Interviewer: Which surface does this nanobody cover on its target, a bacterial GYD domain protein? Here are the sequences, numbered sequentially along each chain.

Target: MSKYLFKSRLAPEGLKGLLSEGATARREAVERMVEGLGGRVESMYWAFGDDDVYVTAELPGNTSAAAMGMVVSSVGGVRTSTVVLLSADEIDEAARQKVQYRAPGA

Starting binder: EVQLVESGGGVVQPGGSLRLSCAASGFALSEYFMYWYRQAAGIERELIASIMPLDVTNYVDSVKGRFTISRDNSENTMYLQMNSLRAEDTGLYYCTALNPRALFFAVSGPLDYWGQGTLVTVSS

The predicted pose of the binder on its target:
């Protein structure tokens, strides 16, 4: 399982839906969507910044995360970006990776 | 008016096969997140398979390699091909649809729809 941050900007109609239906029902729908991709929602928040919604989720890998982004984009009216998140342990492992380099002519 | 109607359940011996159908009306199922859930007696419903727009599919481990979810957009019908059935597969099978627009827009109806279920019994 890998961790991802999804950032979304809602269309004006999406904001109206939030005001009329409430955030709880929308969170539950996102949880079902992520579960359908083999994942689990870790957190979900609405914000008043450059993006409107922030979701952290665990998914099987990059293909599942890309599929979520493509499915969401295919319905229109939203811009979504995906950020791969790495744990401290994963960063420590990356720092221990040896990059092998052979100089030309070696 | 939205309806989901399951069919194809029945009694089958272990190792047998069944094909479940979920006929949708009132929406194009190609635009919805579509799922199969099952419920055994005394147990909460569990997700078993999903098919998303663009034919992205997923399965839980217990059915992977044995079950295949698919759809026919021209018939507006989703299928679950169930092979190598086991006693543990006995239960009530539901199809369900989640409206992806409800994540981002106001909708005038429910966020999701559920069929009434079709019973699958695997016994010798």
């Amino acid at each position: 399982m890998s961790k991802y941050l999804f950032k979304s900007r809602l269309a004006p109609e999406g904001l109206k839906g939030l005001l009329s239906e409430g955030a709880t029902a929308r969170r539950e729908a996102v949880e079902r969507m992520v579960e359908g991709l083999g994942g689990r929602v870790e957190s979900m928040y609405w914000a008043f910044g450059d993006d409107d919604v922030y979701v952290t989720a665990e998914l099987p890998g990059n293909t599942s995360a890309a599929a979520m982004g493509m499915v969401v984009s295919s319905v229109g009216g939203v811009r979504t970006s995906t950020v791969v998140l790495l744990s401290a342990d994963e960063i420590d492992e990356a720092a221990r990776q040896k990059v092998q380099y052979r100089a030309p002519g070696a | 008016e939205v309806q989901l109607v399951e069919s194809g359940g029945g009694v089958v011996q272990p190792g047998g096969s069944l094909r479940l159908s979920c006929a949708a009306s009132g929406f194009a199922l190609s635009e919805y997140f579509m799922y199969w859930y099952r419920q055994a007696a005394g147990i909460e419903r569990e997700l078993i398979a999903s098919i998303m727009p663009l034919d992205v599919t997923n399965y839980v481990d217990s059915v992977k390699g044995r079950f295949t979810i698919s759809r026919d957009n021209s018939e507006n019908t989703m299928y679950l091909q169930m092979n190598s059935l086991r006693a543990e597969d006995t239960g009530l099978y539901y199809c369900t649809a989640l409206n992806p627009r409800a994540l981002f827009f106001a909708v005038s109806g429910p966020l999701d729809y559920w069929g009434q279920g079709t019973l699958v019994t695997v016994s010798s």

Designer: A mostly helical face that mixes hydrophobic side chains, exposed glycines and charged residues. All structures and binding effects here are computed predictions, not measurements.

Interviewer: In the binder's CDR2, S50 hydrogen-bonds to the backbone of target G36, and N58 touches target G36 and L37. True or false: S50Y+N58Q boosts affinity.

Designer: False; predicted affinity falls sharply. No reliable bound arrangement emerges. Tyrosine may be too bulky so close to the target backbone, though either mutation could be responsible.

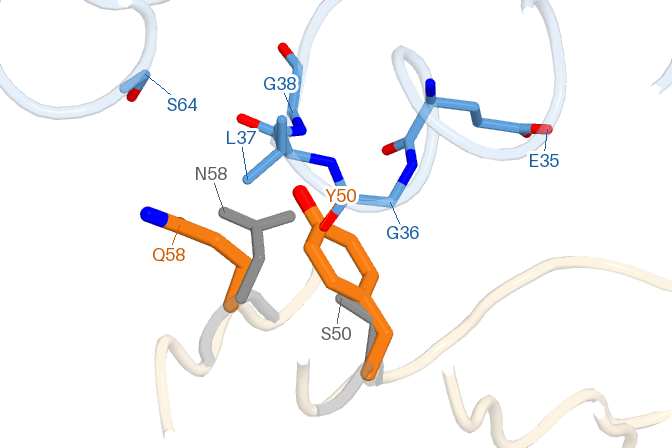
S50Y+N58Q overlaid on the earlier pose, with old side chains gray, new ones orange, and target residues including G36 and L37 blue. In every panel, a dashed line is a polar contact in that particular model; the text counts only contacts that most of the models share.

Interviewer: L98 in CDR3 rests on target A29. Is L98R a downgrade?

Designer: Yes, a large predicted downgrade, with no dependable docking. A long, charged side chain probably fits poorly beside target R32 and M33.

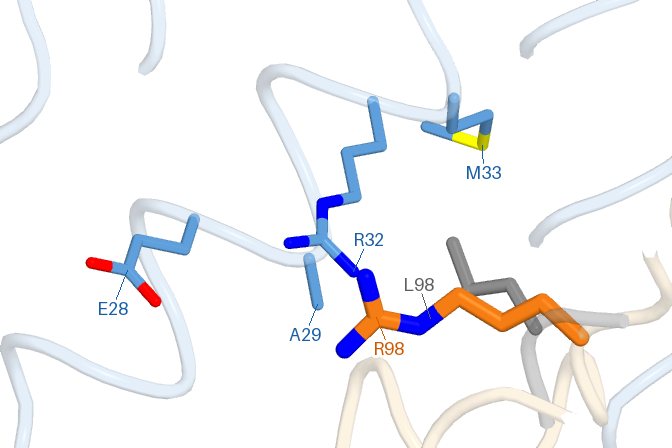
L98R near target A29, R32 and M33.

Interviewer: Back to N58, against target G36 and L37. How would you classify N58F?

Designer: Affinity-enhancing in the prediction, so it becomes the running best. Phenylalanine keeps both contacts and adds target G38. Glycines leave backbone exposed, which plausibly suits a flat ring.

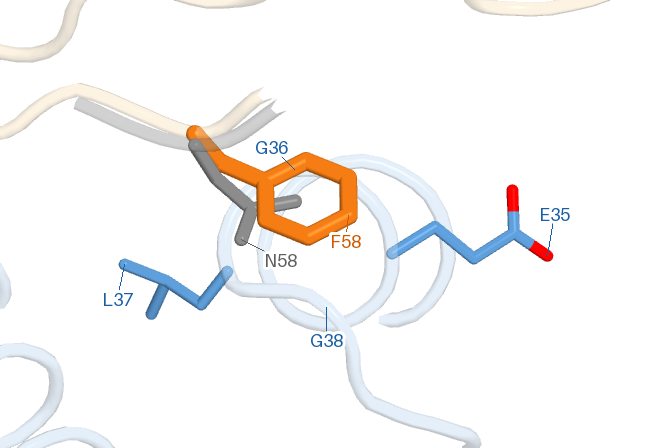
N58F beside target G36, L37 and G38.

Interviewer: In CDR3, T96 hydrogen-bonds to target R32 and L111 touches target A25. What is the net effect of T96V+L111W?

Designer: No net effect is predicted, so neither is kept. Valine only grazes R32, while tryptophan spans target A25, R26 and A29. Extra packing may offset the lost bond, or neither may matter much.

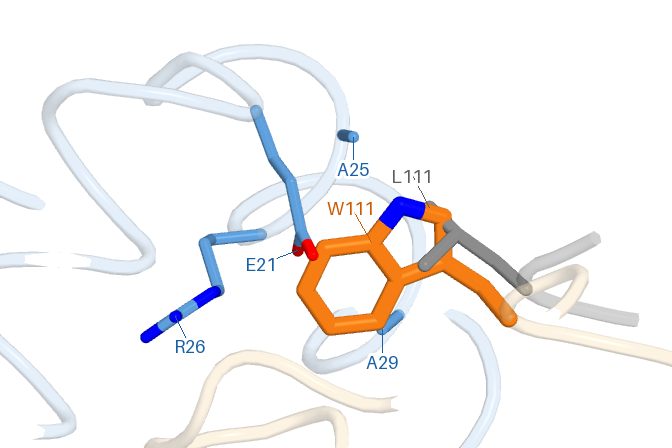
L111W beside target A25, R26 and A29.

Interviewer: F33 in CDR1 contacts target M33 and V71. What's F33L+T96V likely to do, again removing that bond to R32?

Designer: Likely nothing, and the running best stands. Leucine holds target M33 but loses V71, suggesting that neither the ring nor the threonine's bond is essential.

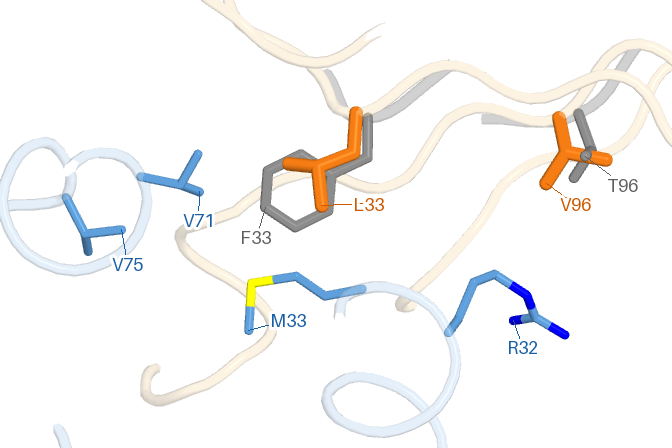
F33L+T96V near target R32, M33 and V71.

Interviewer: F58 covers target G36 to G38, and L103 in CDR3 meets target A29, V30 and M33. True or false: F58L+L103F raises affinity.

Designer: False; computed affinity goes down. L58 loses target G36, while F103 leaves A29 and reaches target V55 and M68. Losing one ring could hurt, as could wedging in the other.

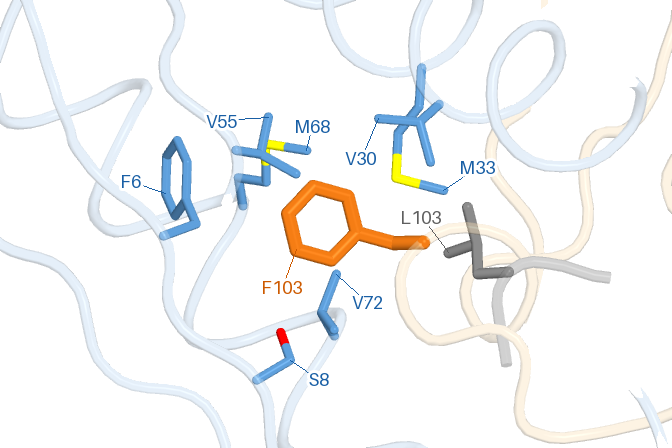
L103F among target V30, M33, V55 and M68.

Interviewer: L98 touches target A29. F104 in CDR3 nestles among target L10, V72, V75 and V78, with a backbone bond to G14. Is L98W+F104L a downgrade?

Designer: Yes, a severe one in the model. Tryptophan touches target A29, R32 and M33, but L104 meets only V75, G77 and V78. I suspect leucine underfills that hydrophobic pocket, though this step doesn't isolate it.

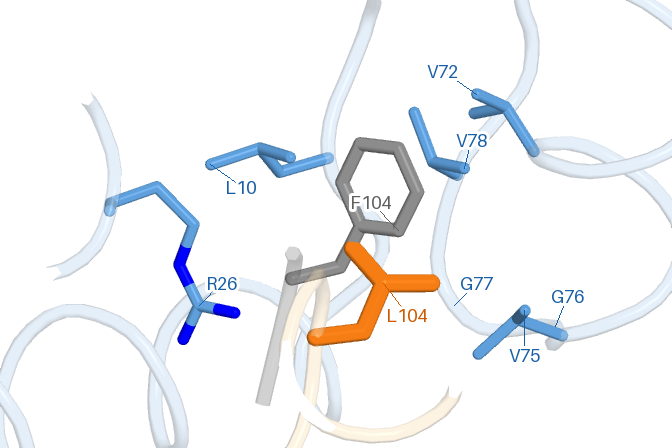
F104L near target L10, V72, V75 and V78.

Interviewer: P53 in CDR2 now just brushes target V71, as P100 in CDR3 does target V75. How does P53L+P100A classify?

Designer: As a predicted enhancement, and both carry forward. L53 skims target V71, S74 and V75, A100 skims V75, and binder V56 gains target V71. Such light contacts explain little; replacing the prolines may let the loops settle.

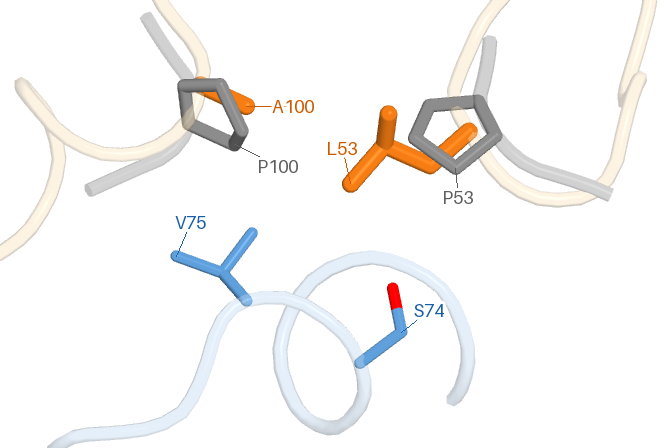
P53L+P100A near target S74 and V75.

Interviewer: What is the net effect of enlarging those two lightly touching residues with L53W+A100L?

Designer: A net loss in predicted binding. W53 presses on target V71 and L100 on V75, but binder V56 loses V71 and binder L103 loses target M33. The bulk may displace its neighbours.

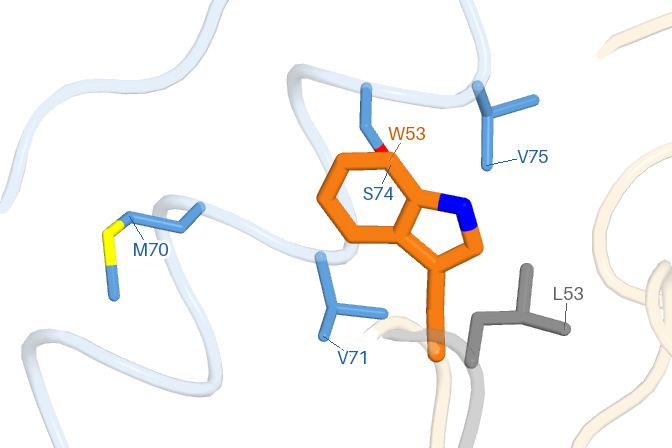
L53W near target M70, V71, S74 and V75.

Interviewer: L53 has only those glancing contacts, while L98 now lies against target A29 and R32. What's L53V+L98T likely to do?

Designer: Likely diminish binding. Valine contacts target V71, and threonine hydrogen-bonds to R32 but gives up A29. A polar bond may be poor compensation for leucine's packing.

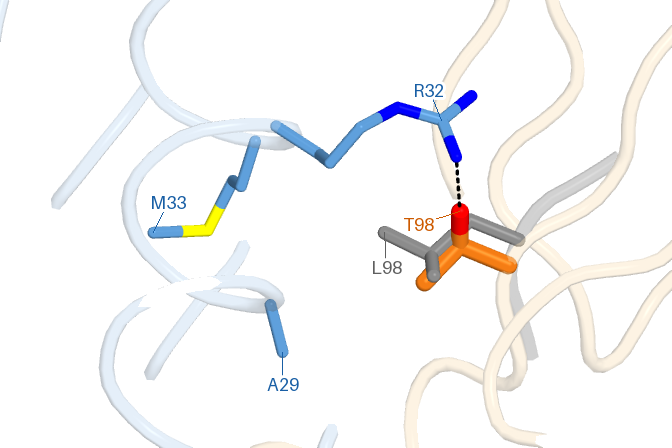
L98T beside target A29, R32 and M33.

Interviewer: M52 in CDR2 touches target G36. L103 contacts target A29, V30 and M33, and its backbone bonds to R26. True or false: M52L+L103M boosts affinity.

Designer: True, predicted affinity rises, making this the running best. L52 shifts to target L37, and M103 keeps the three packing partners without the backbone bond. Flexible methionine may fit more comfortably, but the gain could be leucine's.

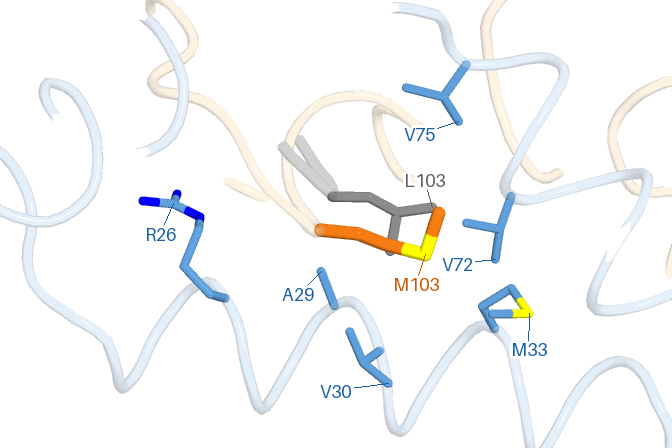
L103M among target A29, V30 and M33.

Interviewer: A28 in CDR1 makes no consistent target contact. Is A28P a downgrade?

Designer: No, essentially a lateral move in the prediction, and it isn't kept. Proline also stays clear of the target, which probably explains that.

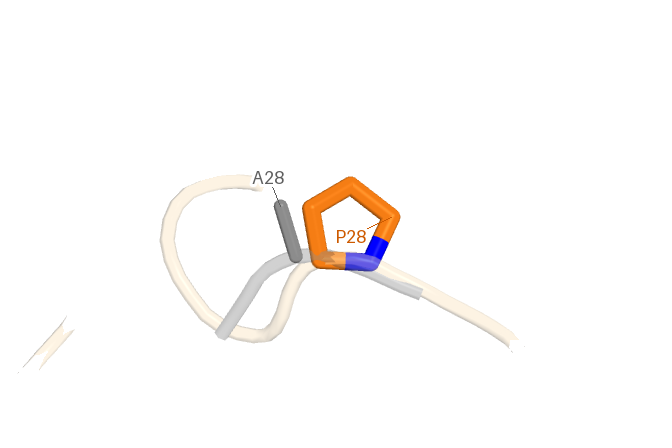
A28P, with no target residue close enough to draw.

Interviewer: F33 sits on target M33 and V71, and S50 bonds to target G36. How would you classify F33N+S50V?

Designer: Strongly affinity-reducing as modelled, with no trustworthy placement of the binder. Asparagine brings polarity to a hydrophobic patch, and valine lacks serine's hydroxyl. Either could undermine the fit.

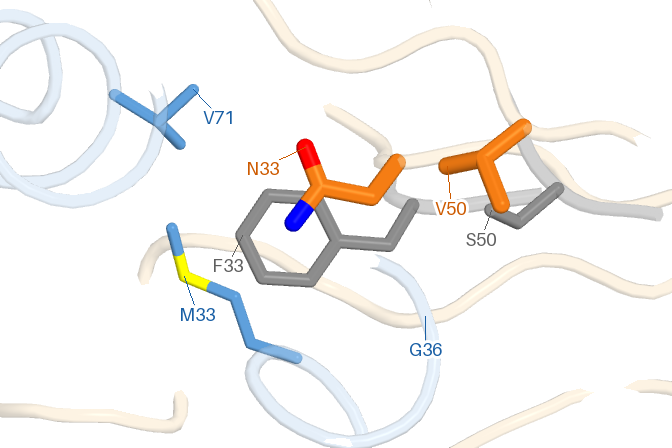
F33N+S50V near target M33, G36 and V71.

Interviewer: In CDR3, A102's backbone bonds to target R26, and A106 touches target E21. What is the net effect of A102D+A106Q?

Designer: A large computed loss. D102 keeps the backbone bond without forming a salt bridge, and Q106 moves to target S20. The contacts don't account for so steep a drop.

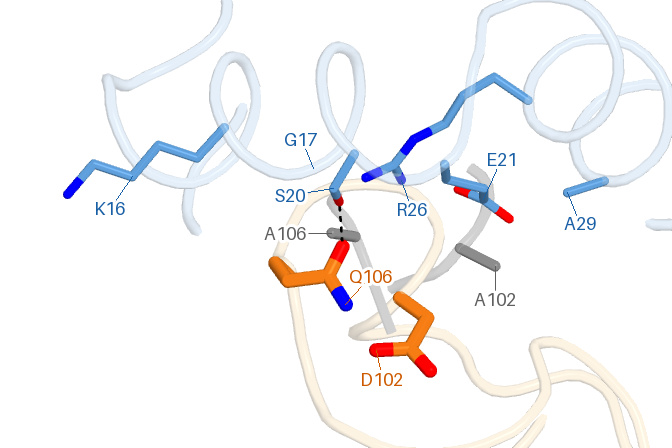
A102D+A106Q near target S20, E21 and R26.

Interviewer: L54 in CDR2 lies on target M70 and S74, and F104 on target L10, V72 and V78. What's L54F+F104I likely to do?

Designer: Likely diminish binding greatly. F54 loses M70. I104 loses L10 and V72, instead lying along target V75 to V78 with a backbone bond to R26. Like leucine, it seems too short for the pocket, although F54 may share the blame.

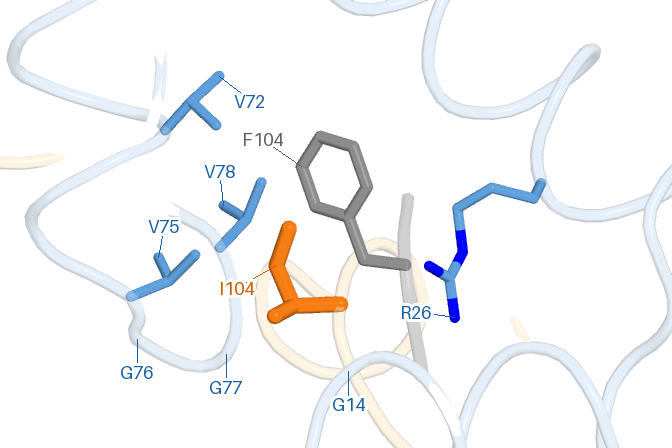
F104I near target V72, V75, G76, G77 and V78.

Interviewer: Take A106 again, against target E21. True or false: A106P improves affinity.

Designer: False; expected affinity stays level, so alanine remains. Proline adds target G17, and the backbone bond to target R26 passes from binder A102 to F104. The loop apparently adjusts without benefit.

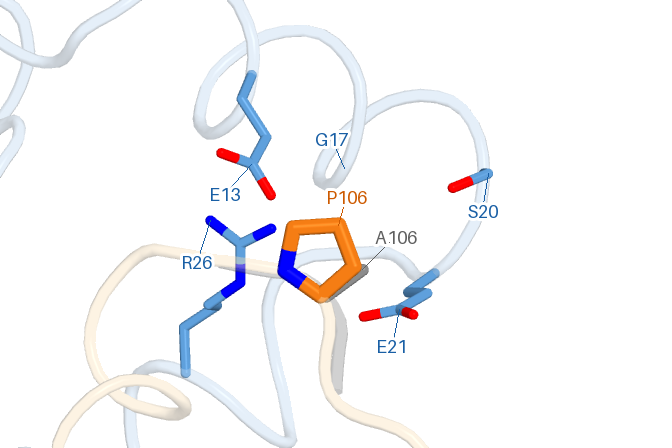
A106P near target G17, E21 and R26.

Interviewer: In CDR2, L53 skims target V71, S74 and V75, while V56 contacts target A67 and V71. Is L53F+V56Y a downgrade?

Designer: Yes, a large predicted one. F53 meets target V75, and Y56 trades V71 for target L37 and a hydrogen bond to S64. Binder F105 and L111 each lose a contact, so the rings may shift the whole binder.

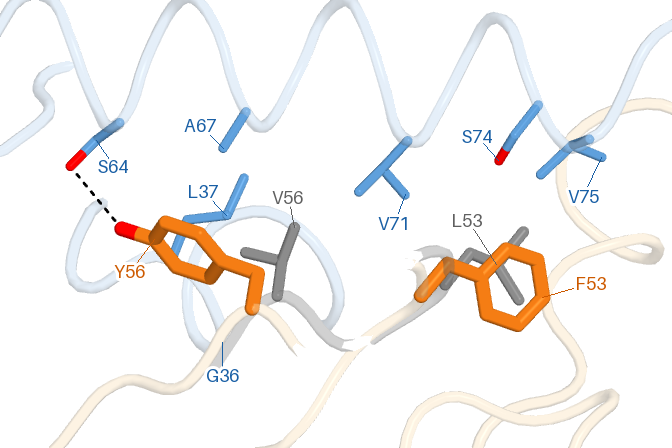
L53F+V56Y near target L37, S64, A67 and V75.

Interviewer: Which design comes out best overall?

Designer: The one carrying M52L+P53L+N58F+P100A+L103M. Its interface is confidently modelled, and it is predicted to bind far better than the start.

Final binder: EVQLVESGGGVVQPGGSLRLSCAASGFALSEYFMYWYRQAAGIERELIASILLLDVTFYVDSVKGRFTISRDNSENTMYLQMNSLRAEDTGLYYCTALNARAMFFAVSGPLDYWGQGTLVTVSS

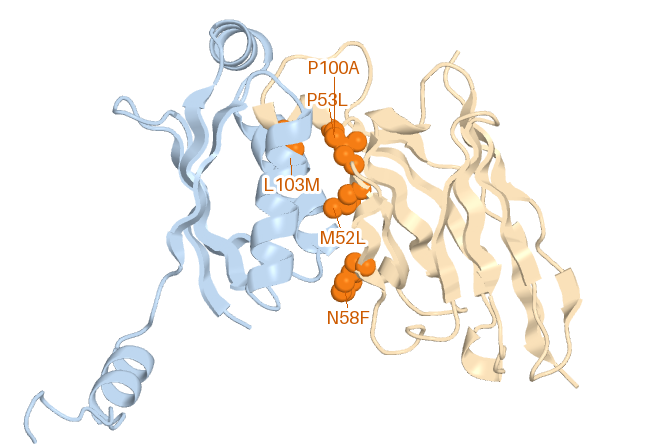
The final complex, with the target pale blue, the binder pale orange and the mutated side chains as orange spheres.

Interviewer: What does this target want from a binder?

Designer: The predictions favor closely fitted hydrophobic side chains. In CDR3, that means F104 reaching target L10 and V72, M103 against target A29, V30 and M33, and leucine at 98. In CDR2, they favor aromatic F58 over target G36 to G38, small S50 bonding to the target backbone, and medium aliphatic residues at 52, 53, 54 and 56. Binder position 33 accepts phenylalanine or leucine. Binder Y35 and D112 engage target R32, and F105 packs broadly, though these are untested.

They disfavor arginine or threonine at 98, aliphatic replacements at 104, rings at 53, 54 and 56, and larger polar residues at 102 and 106. Most of that evidence comes from paired mutations, so each individual preference remains an inference.